Q: The target is an aspartyl protease from Oscillatoriophycideae, and the binder is an antibody Fv.

Target sequence: MIQGEFNNRGELFFEVGLISADGEIVPVMAMLDTGFTGWLAIDNQDADSLGWRNYNYTRDMQTARGEAQFNLYEGKVVIEEEEFTVEVLGGNELVNIILGVLWLRTKRLVVDFPMGVLTLG

Starting design: VH: QVQLVQSGAEVKKPGASVKVSCKAFGYTSTGYDIHWVRQAPGQGLEWVGWISMLVRQQRYAQKFQGRVTMTRDTSISTAYMELSRLRSDDTAVYYCARPDNSIIKGLGSWGQGTMVTVSS VL: DIQMTQSPSSVSASVGDRVTIACQASQYVDTKVNWYQQRPGKAPQLLIYKASNLHSGVPSRFSGSGSGTDFTLTINSLQPEDFATYYCQQYRNGLYTFGGGTKLEIK

Structure prediction before any mutation:
């Protein structure tokens, strides 16, 4: 179980590890977003800097103003010293590293703003 | 194995800004964070923040939010800390530091320090 | 931010003595605490990481313990080179906080 924090806007942040291709565990603050139905979303520049394997596949999504492309990567995440290999969506100009709802299939999220409690595990 | 070399001492007036650099030398494939820690004369250590040298992420101590900006240039293995709206109690030695490897969160490698003096 | 309250602020001891330095976190930090030594005019050096693990090259007379909010650094059989200032540091959720320091002086 890891403890997270709320930011000024009440968004849910957790420290997790990202494992680079060189085996370095890079600590990052990631936002948990239940509106994202995947594992991890990250900016393409950061995925490339981590050296993560690009599947050479793009996933197009229609928006009101045209197509947005997401690259697929294989990435590694560390939570509570446990390593997970997951599919990663890479986008352009993403401000946050995002944890999606698939983590909640095996991990309990507790969000209690009145008590100031935020946990994942 | 990793050496952190910082820019030279600075003397500033209140209200000015200062930008300190920290260049990494040696084998640097481990530990991609650079931390900034300051120490006022005769005082204890105070953490300012960190910046990742691998992903575009940084965090600052709440005390410095709005006055500190950390940046990096990965092509020259250099991190920067800029502190704005300086006041006399910002007079301190500013250290950069990093973990020796990605598993250890403790700061095992330290720069030589940069004295920043804020006086009228 | 999580505060770290370190005690005592100073201690006088002799070579060969055992010294214990305490640090208390204002919130639960699990084992996410480091300890540093700083000699006058020098940058700090890492002694202990994750509450109880000796950093490479640190003598076995140093030990760390604790979890949750209460942490200790113990120095068994003080040596002349151990007279320095010691700092604890917590790092929960990527926000780091130092304790106020403990100056260890020769008696």
């Amino acid at each position: 179980m890891i403890q997270g924090e709320f930011n000024n806007r009440g968004e849910l942040f957790f420290e997790v590890g990202l494992i680079s291709a060189d085996g370095e565990i890079v600590p990052v603050m990631a936002m948990l977003d239940t509106g994202f139905t995947g594992w991890l979303a990250i900016d393409n520049q950061d995925a490339d800097s981590l050296g993560w394997r690009n599947y050479n596949y793009t996933r197009d999504m229609q928006t009101a103003r045209g197509e947005a492309q997401f690259n697929l990567y294989e990435g590694k995440v560390v939570i509570e010293e446990e390593e997970f290999t997951v599919e990663v969506l890479g986008g352009n100009e993403l401000v946050n590293i995002i944890l999606g709802v698939l983590w909640l299939r095996t991990k309990r999220l507790v969000v209690d703003f009145p008590m100031g409690v935020l946990t994942l595990g | 194995q990793v050496q952190l070399v910082q820019s030279g001492a600075e003397v500033k007036k209140p209200g000015a800004s200062v930008k300190v650099s920290c260049k990494a030398f040696g084998y640097t494939s481990t530990g991609y964070d650079i931390h900034w820690v300051r120490q006022a004369p005769g005082q204890g250590l105070e953490w300012v923040g960190w910046i990742s040298m691998l992903v575009r992420q940084q965090r600052y101590a709440q005390k410095f939010q709005g006055r500190v900006t950390m940046t990096r240039d990965t092509s020259i293995s250099t991190a920067y800390m800029e502190l704005s709206r300086l006041r006399s109690d910002d007079t301190a030695v500013y250290y950069c530091a990093r973990p020796d490897n990605s598993i250890i969160k403790g700061l095992g490698s330290w720069g030589q320090g940069t004295m920043v003096t804020v006086s009228s | 931010d999580i505060q770290m309250t370190q005690s005592p602020s100073s201690v006088s001891a002799s070579v060969g003595d055992r010294v214990t330095i305490a640090c208390q976190a204002s919130q639960y930090v699990d084992t996410k605490v480091n300890w540093y030594q700083q000699r006058p005019g020098k940058a700090p050096q890492l002694l202990i990481y994750k509450a109880s693990n000796l950093h490479s090259g640190v003598p076995s007379r140093f030990s760390g313990s604790g979890s949750g909010t209460d942490f200790t650094l113990t120095i068994n059989s003080l040596q002349p080179e151990d007279f320095a200032t010691y700092y604890c540091q917590q790092y929960r959720n990527g926000l780091y906080t130092f304790g106020g320091g403990t100056k260890l002086e020769i008696k």

How does this design sit on the target?

A: The structures described here, like every gain, loss or lack of change in binding, are computational estimates rather than measurements. Numbering runs sequentially along each chain and follows no antibody scheme.

In CDR-H2, VH Leu54 and Val55 rest against a target helix around Leu50, while VH Arg56 forms salt bridges with target Asp43 and Asp46. VH Gln57 lies against the target strand carrying Val28 and Met29, and VH Arg59 pairs with target Glu5. The VH Gly31 backbone hydrogen-bonds to target Glu24, and VH Ser102 to the backbone of target Ile25. VL Lys50 pairs with target Glu81, while VL Arg92 and Asn93 meet the target loop at Gln3 and Gly4.

Each mutant is compared with the parent sequence, meaning the best design up to that point.

Q: What does VH Arg59 to Gln do in CDR-H2?

A: It is predicted to impair binding severely. The arginine pairs with target Glu5 and leans on target Met29, whereas the mutant cannot be placed reliably. Glutamine is shorter and neutral, so losing the salt bridge is a likely cause.

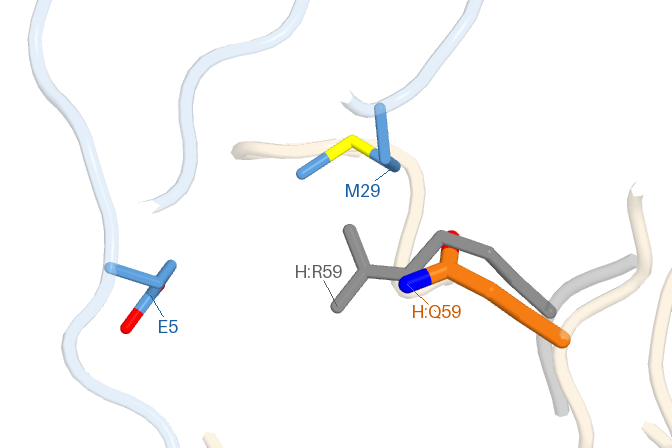
VH Arg59 to Gln beside target Glu5 and Met29, with the old side chain gray, the new one orange and target residues blue. Dashes in these pictures mark polar contacts in a single prediction; only those that persist from model to model count as bonds in the text.

Q: And VH Arg56 to Asn, in the same loop?

A: This mutation is predicted to impair binding greatly. Besides its salt bridges to target Asp43 and Asp46, the arginine hydrogen-bonds to target Gln45. No dependable arrangement emerges with asparagine, which presumably lacks the reach and charge for this acidic patch.

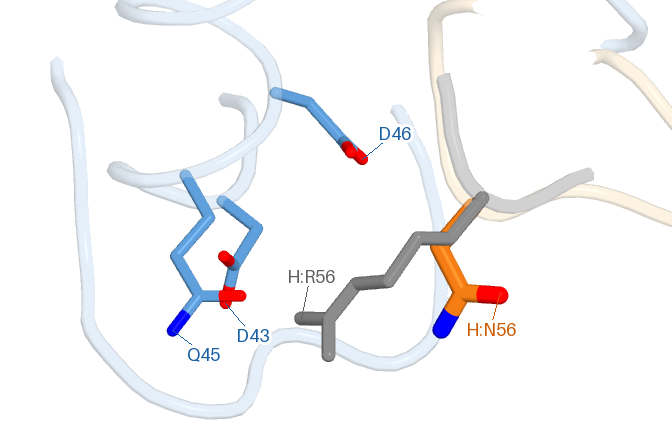
VH Arg56 to Asn, with target Asp43, Gln45 and Asp46.

Q: How does VH Ser102 to Val fare in CDR-H3?

A: Valine is predicted to impair binding. Both residues touch target Ile25, but only serine has a hydroxyl to bond with its backbone. In this parent sequence, nonpolar contact apparently does not make up for that bond.

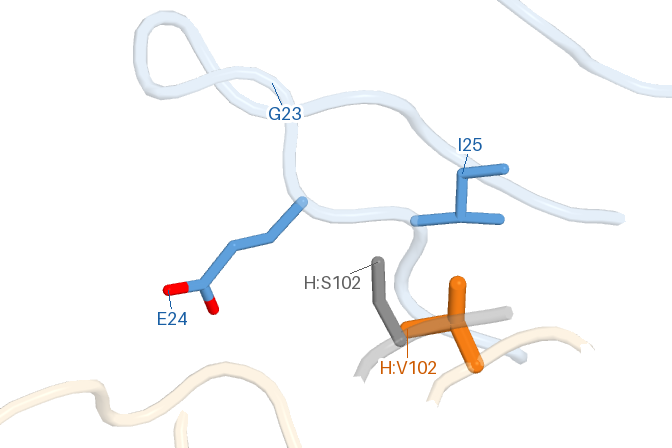
VH Ser102 to Val, near target Gly23, Glu24 and Ile25.

Q: What about VH Gln57 to Trp in CDR-H2?

A: Predicted binding is badly impaired. Glutamine fits against target Val28 and Met29 and hydrogen-bonds to the latter's backbone. The mutant's position is uncertain, but a bulky, rigid ring probably cannot reproduce the slim amide's fit along the strand.

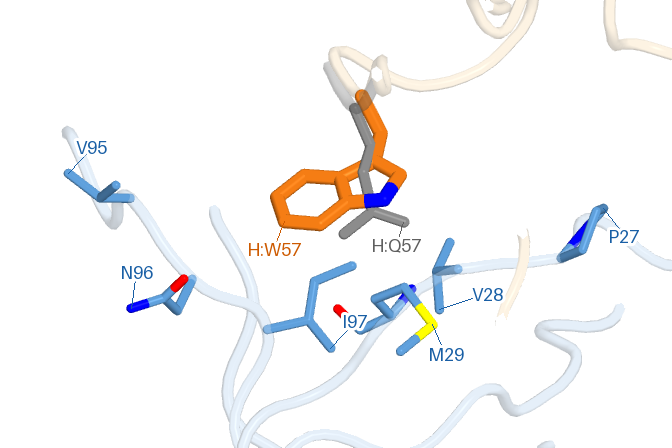
VH Gln57 to Trp, among target residues including Val28, Met29 and Ile97.

Q: What happens with VH Ser29 to His in CDR-H1?

A: Binding is predicted to stay about the same. Serine only grazes target Glu24, while histidine rests against it and forms a hydrogen bond. A polar contact may gain little when it replaces bonds to water. The parent sequence keeps serine.

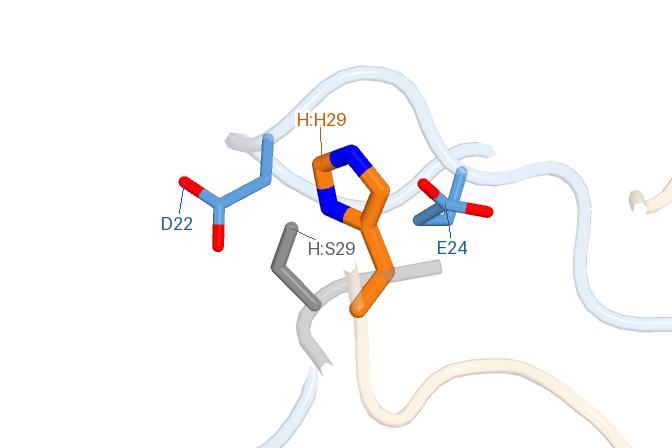
VH Ser29 to His, with target Asp22 and Glu24.

Q: Back in CDR-H2, what does VH Arg59 to Lys give?

A: Lysine is predicted to impair binding sharply. Arginine's contacts with target Glu5 and Met29 give way to a poorly defined complex, although the positive charge remains. Since glutamine also fares badly, the site seems to need arginine's length or its flat, hydrogen-bonding guanidinium group.

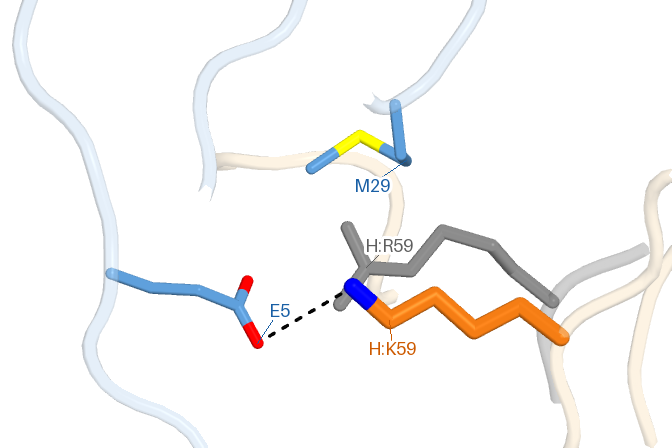
VH Arg59 to Lys, beside target Glu5 and Met29.

Q: What is the effect of VL Asn93 to Gln in CDR-L3?

A: It is predicted to impair binding. Asparagine hydrogen-bonds to the backbone of target Gln3 and sits against target Gly4. An extra methylene may push the amide out of register, though the mutant's structure is too uncertain to confirm this.

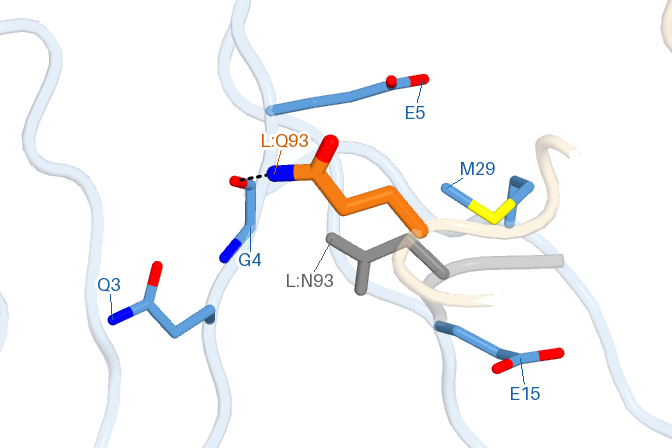
VL Asn93 to Gln, with target Gln3, Gly4, Glu5, Glu15 and Met29.

Q: And VH Leu54 to Arg in CDR-H2?

A: This mutation is predicted to improve binding. Leucine lies against target Val26, Ser49 and Leu50. Arginine preserves the packing with Val26 and Leu50, hydrogen-bonds with Ser49 and reaches target Asp22 for a salt bridge. Its stem seems to substitute for leucine while its charged tip helps in this setting. The mutant becomes the parent sequence.

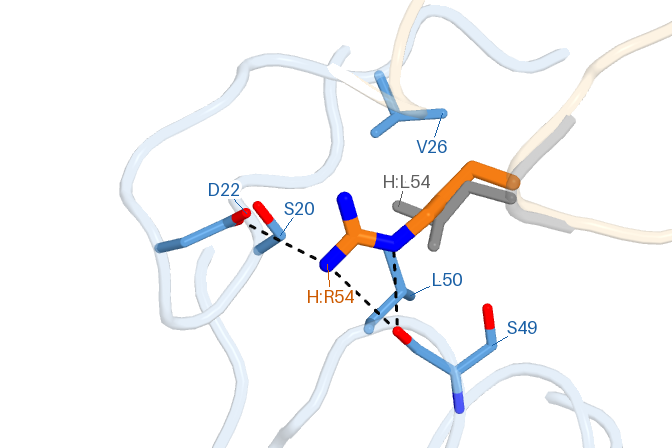
VH Leu54 to Arg, among target Asp22, Val26, Ser49 and Leu50.

Q: With VH Arg54 in place, what does VH Ser102 to Val do?

A: Here it is predicted to leave binding essentially unchanged. Valine again loses the bond to the backbone of target Ile25, but now touches target Pro27 as well as Ile25. Elsewhere, the VH Thr30 backbone gains a bond to target Glu24, and VL Lys50 loses its salt bridge to target Glu81. These shifts may cancel out, and serine stays.

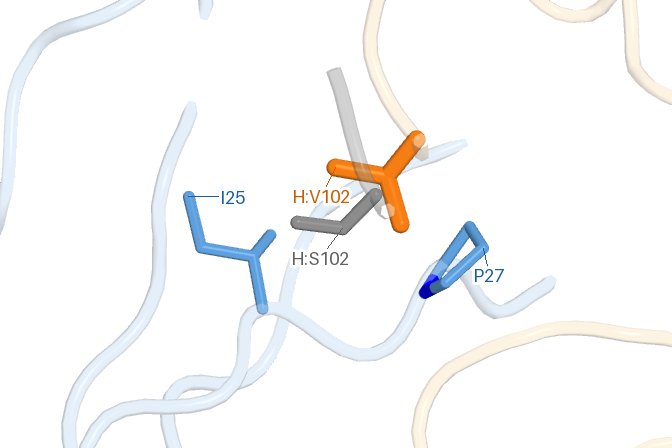
VH Ser102 to Val, beside target Ile25 and Pro27.

Q: How about VL Asn93 to Arg?

A: Arginine is predicted to impair binding. In this parent sequence, asparagine bonds to the backbone of target Gln3 and Gly4. Arginine still hydrogen-bonds to Gln3 but loses the backbone contacts, suggesting that a short amide suits this loop better.

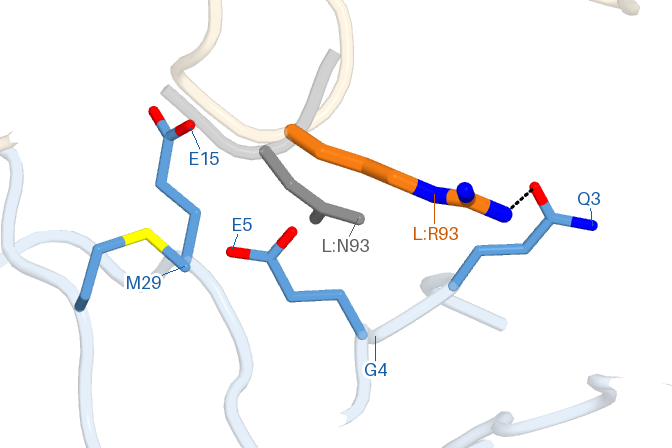
VL Asn93 to Arg, with target Gln3, Gly4, Glu5, Glu15 and Met29.

Q: What comes of VL Tyr28 to Leu in CDR-L1?

A: Little change in binding is predicted. Tyrosine rests on target Gln3, which leucine hardly reaches, so that contact appears to contribute little. Tyrosine is retained.

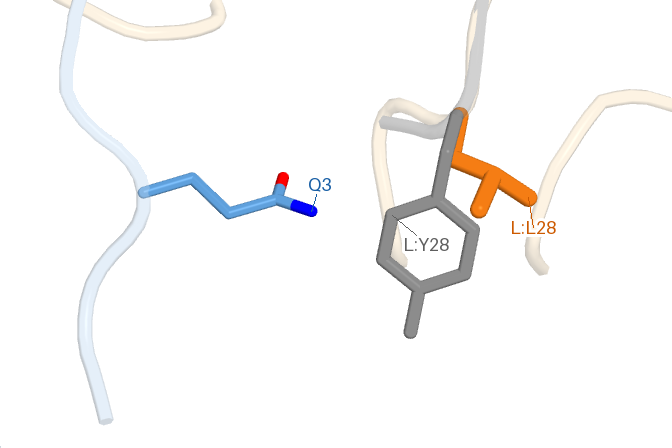
VL Tyr28 to Leu, near target Gln3.

Q: And VL Arg92 to Gln in CDR-L3?

A: Glutamine is predicted to improve binding. Arginine simply lies against target Gln3, whereas glutamine hydrogen-bonds to it. Amides can both donate and accept such bonds, which may make this a better match, even though VH Ser29 loses a bond to target Glu24. The mutation joins VH Arg54 in the parent sequence.

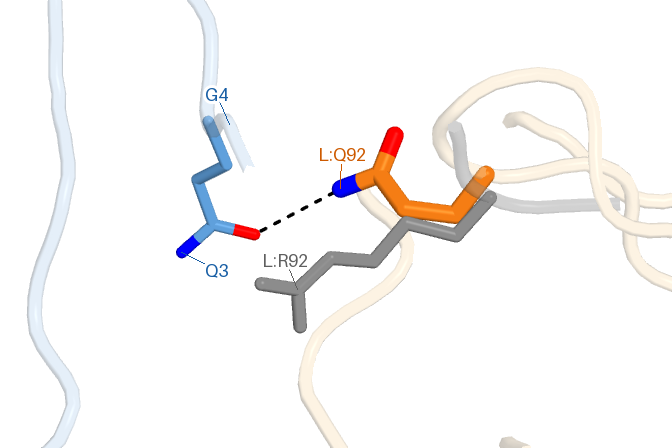
VL Arg92 to Gln, beside target Gln3 and Gly4.

Q: What does VH Val55 to Lys do in CDR-H2?

A: It is predicted to impair binding heavily. Valine nestles against target Asp46 and Leu50 on the helix, and the mutant has no trustworthy placement. Despite the nearby acid, a long, charged side chain probably fits poorly where a compact, nonpolar one sits.

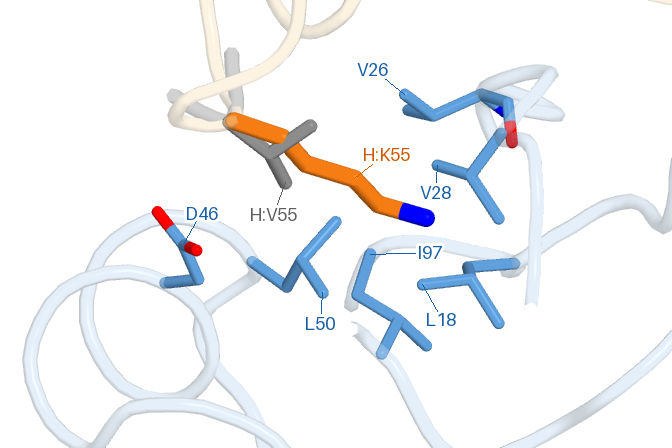
VH Val55 to Lys, overlaid on the parent sequence's pose, with target residues including Val26, Asp46 and Leu50.

Q: What about VL Gly94 to Val in CDR-L3?

A: This mutation is predicted to improve binding greatly. Glycine offers only a backbone hydrogen bond to target Glu15, while valine keeps that bond and adds packing against the same residue. The VL Asn93 backbone now bonds to target Glu15 too, VH Asp33 meets target Pro27, and VH Arg54 gains a salt bridge to target Glu24. VL Gln92 loses its bond to target Gln3, and VL Asn93 its packing with target Gly4. Valine may fill a gap and steady the loop, and it is carried forward in the parent sequence.

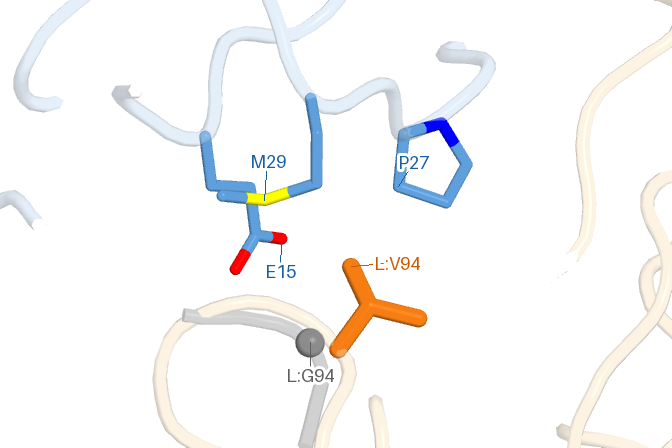
VL Gly94 to Val, with target Glu15, Pro27 and Met29.

Q: At that same position, how does VL Val94 to Ser compare?

A: Serine is predicted to impair binding. It keeps the backbone bond to target Glu15 and adds one through its hydroxyl, but loses valine's packing. The contacts that VH Asp33, VH Arg54 and VL Asn93 gain alongside valine also disappear. Taken with glycine, this suggests that nonpolar bulk matters more here than an extra hydrogen bond.

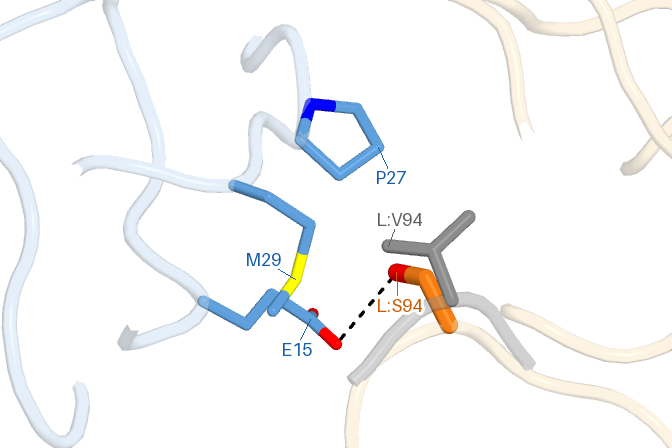
VL Val94 to Ser, with target Glu15, Pro27 and Met29.

Q: What happens with VH Arg54 to Leu, restoring the starting residue?

A: Predicted binding is about the same. Leucine gives up the salt bridges to target Asp22 and Glu24 and the hydrogen bonds to target Ser49, but packs against target Val26, Ser49 and Leu50. VH Ser102 gains a bond to target Glu24, perhaps compensating. Arginine's earlier advantage thus seems to depend on the surrounding sequence, in a way the contacts do not fully explain. The parent sequence keeps arginine.

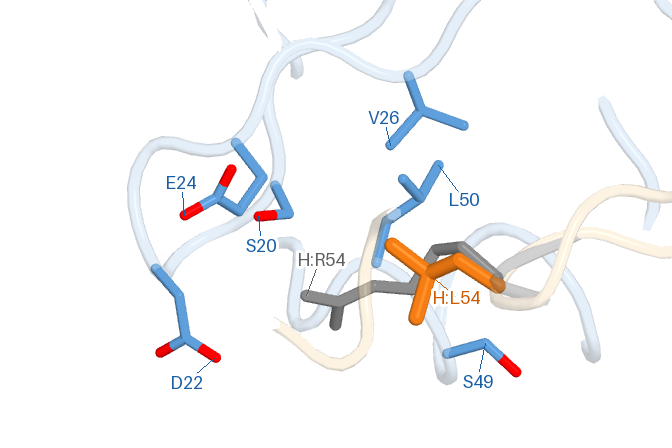
VH Arg54 to Leu, among target Asp22, Glu24, Val26, Ser49 and Leu50.

Q: And VL Asn93 to Glu?

A: Glutamate is predicted to impair binding severely. Asparagine bonds to the backbone of target Gln3, touches target Met29 and uses its own backbone to bond with target Glu15. Glutamate loses these contacts and puts a negative charge near target Glu5, where repulsion is likely. VL Val94 also loses its bond to target Glu15, and VH Asp33 leaves target Pro27. New contacts from VL Gln92 to target Gln3 and VL Val94 to target Met29 apparently cannot compensate.

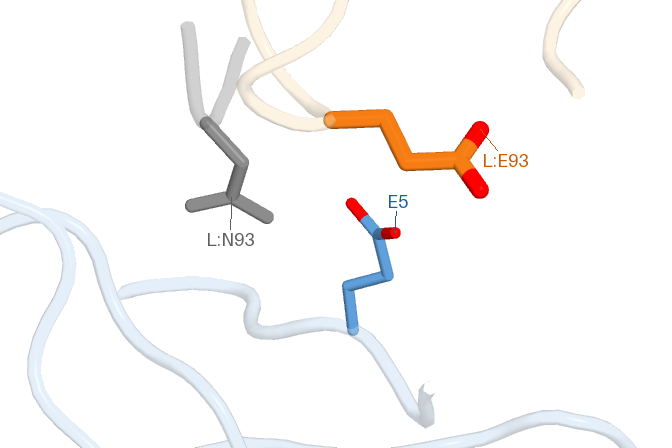
VL Asn93 to Glu near target Glu5, with the previous binder overlaid on the mutant's pose.

Q: Which design is best overall?

A: It combines VH Leu54 to Arg, VL Arg92 to Gln and VL Gly94 to Val. Together they are predicted to improve binding greatly over the start, and the interface is modelled with confidence.

Final design: VH: QVQLVQSGAEVKKPGASVKVSCKAFGYTSTGYDIHWVRQAPGQGLEWVGWISMRVRQQRYAQKFQGRVTMTRDTSISTAYMELSRLRSDDTAVYYCARPDNSIIKGLGSWGQGTMVTVSS VL: DIQMTQSPSSVSASVGDRVTIACQASQYVDTKVNWYQQRPGKAPQLLIYKASNLHSGVPSRFSGSGSGTDFTLTINSLQPEDFATYYCQQYQNVLYTFGGGTKLEIK

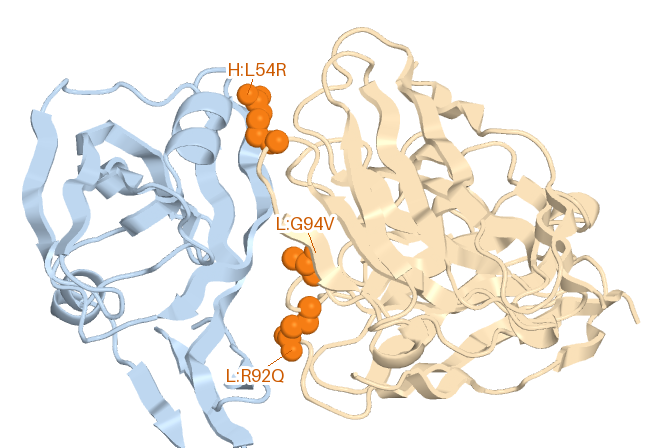
The whole final complex, with the target pale blue, the binder pale orange and the side chains of VH Arg54, VL Gln92 and VL Val94 as orange spheres.

Q: What does this target want from a binder?

A: The predictions favor well-placed arginines against its acidic surface, with CDR-H2 carrying much of the interface. VH Arg56 serves target Asp43 and Asp46, and VH Arg59 serves target Glu5, where even lysine is a poor substitute. Nearby, they favor compact, nonpolar VH Val55 against the helix and the slender amide of VH Gln57 along the strand. VH position 54 suits a side chain that covers target Val26 and Leu50, with arginine matching or beating leucine depending on context.

In CDR-L3, the preferred pattern is a neutral amide at VL Gln92, a short amide at VL Asn93 and a small, branched, nonpolar side chain at VL Val94. In CDR-H3, the hydroxyl of VH Ser102 is the safer choice, while VH Ser29 and VL Tyr28 each tolerate the replacement tried.

The predictions argue against shortening VH Arg56 or Arg59, putting lysine at VH position 55 or a large ring at VH position 57, lengthening VL Asn93, especially to an acid beside target Glu5, and trading the packing of VL Val94 for a hydrogen bond.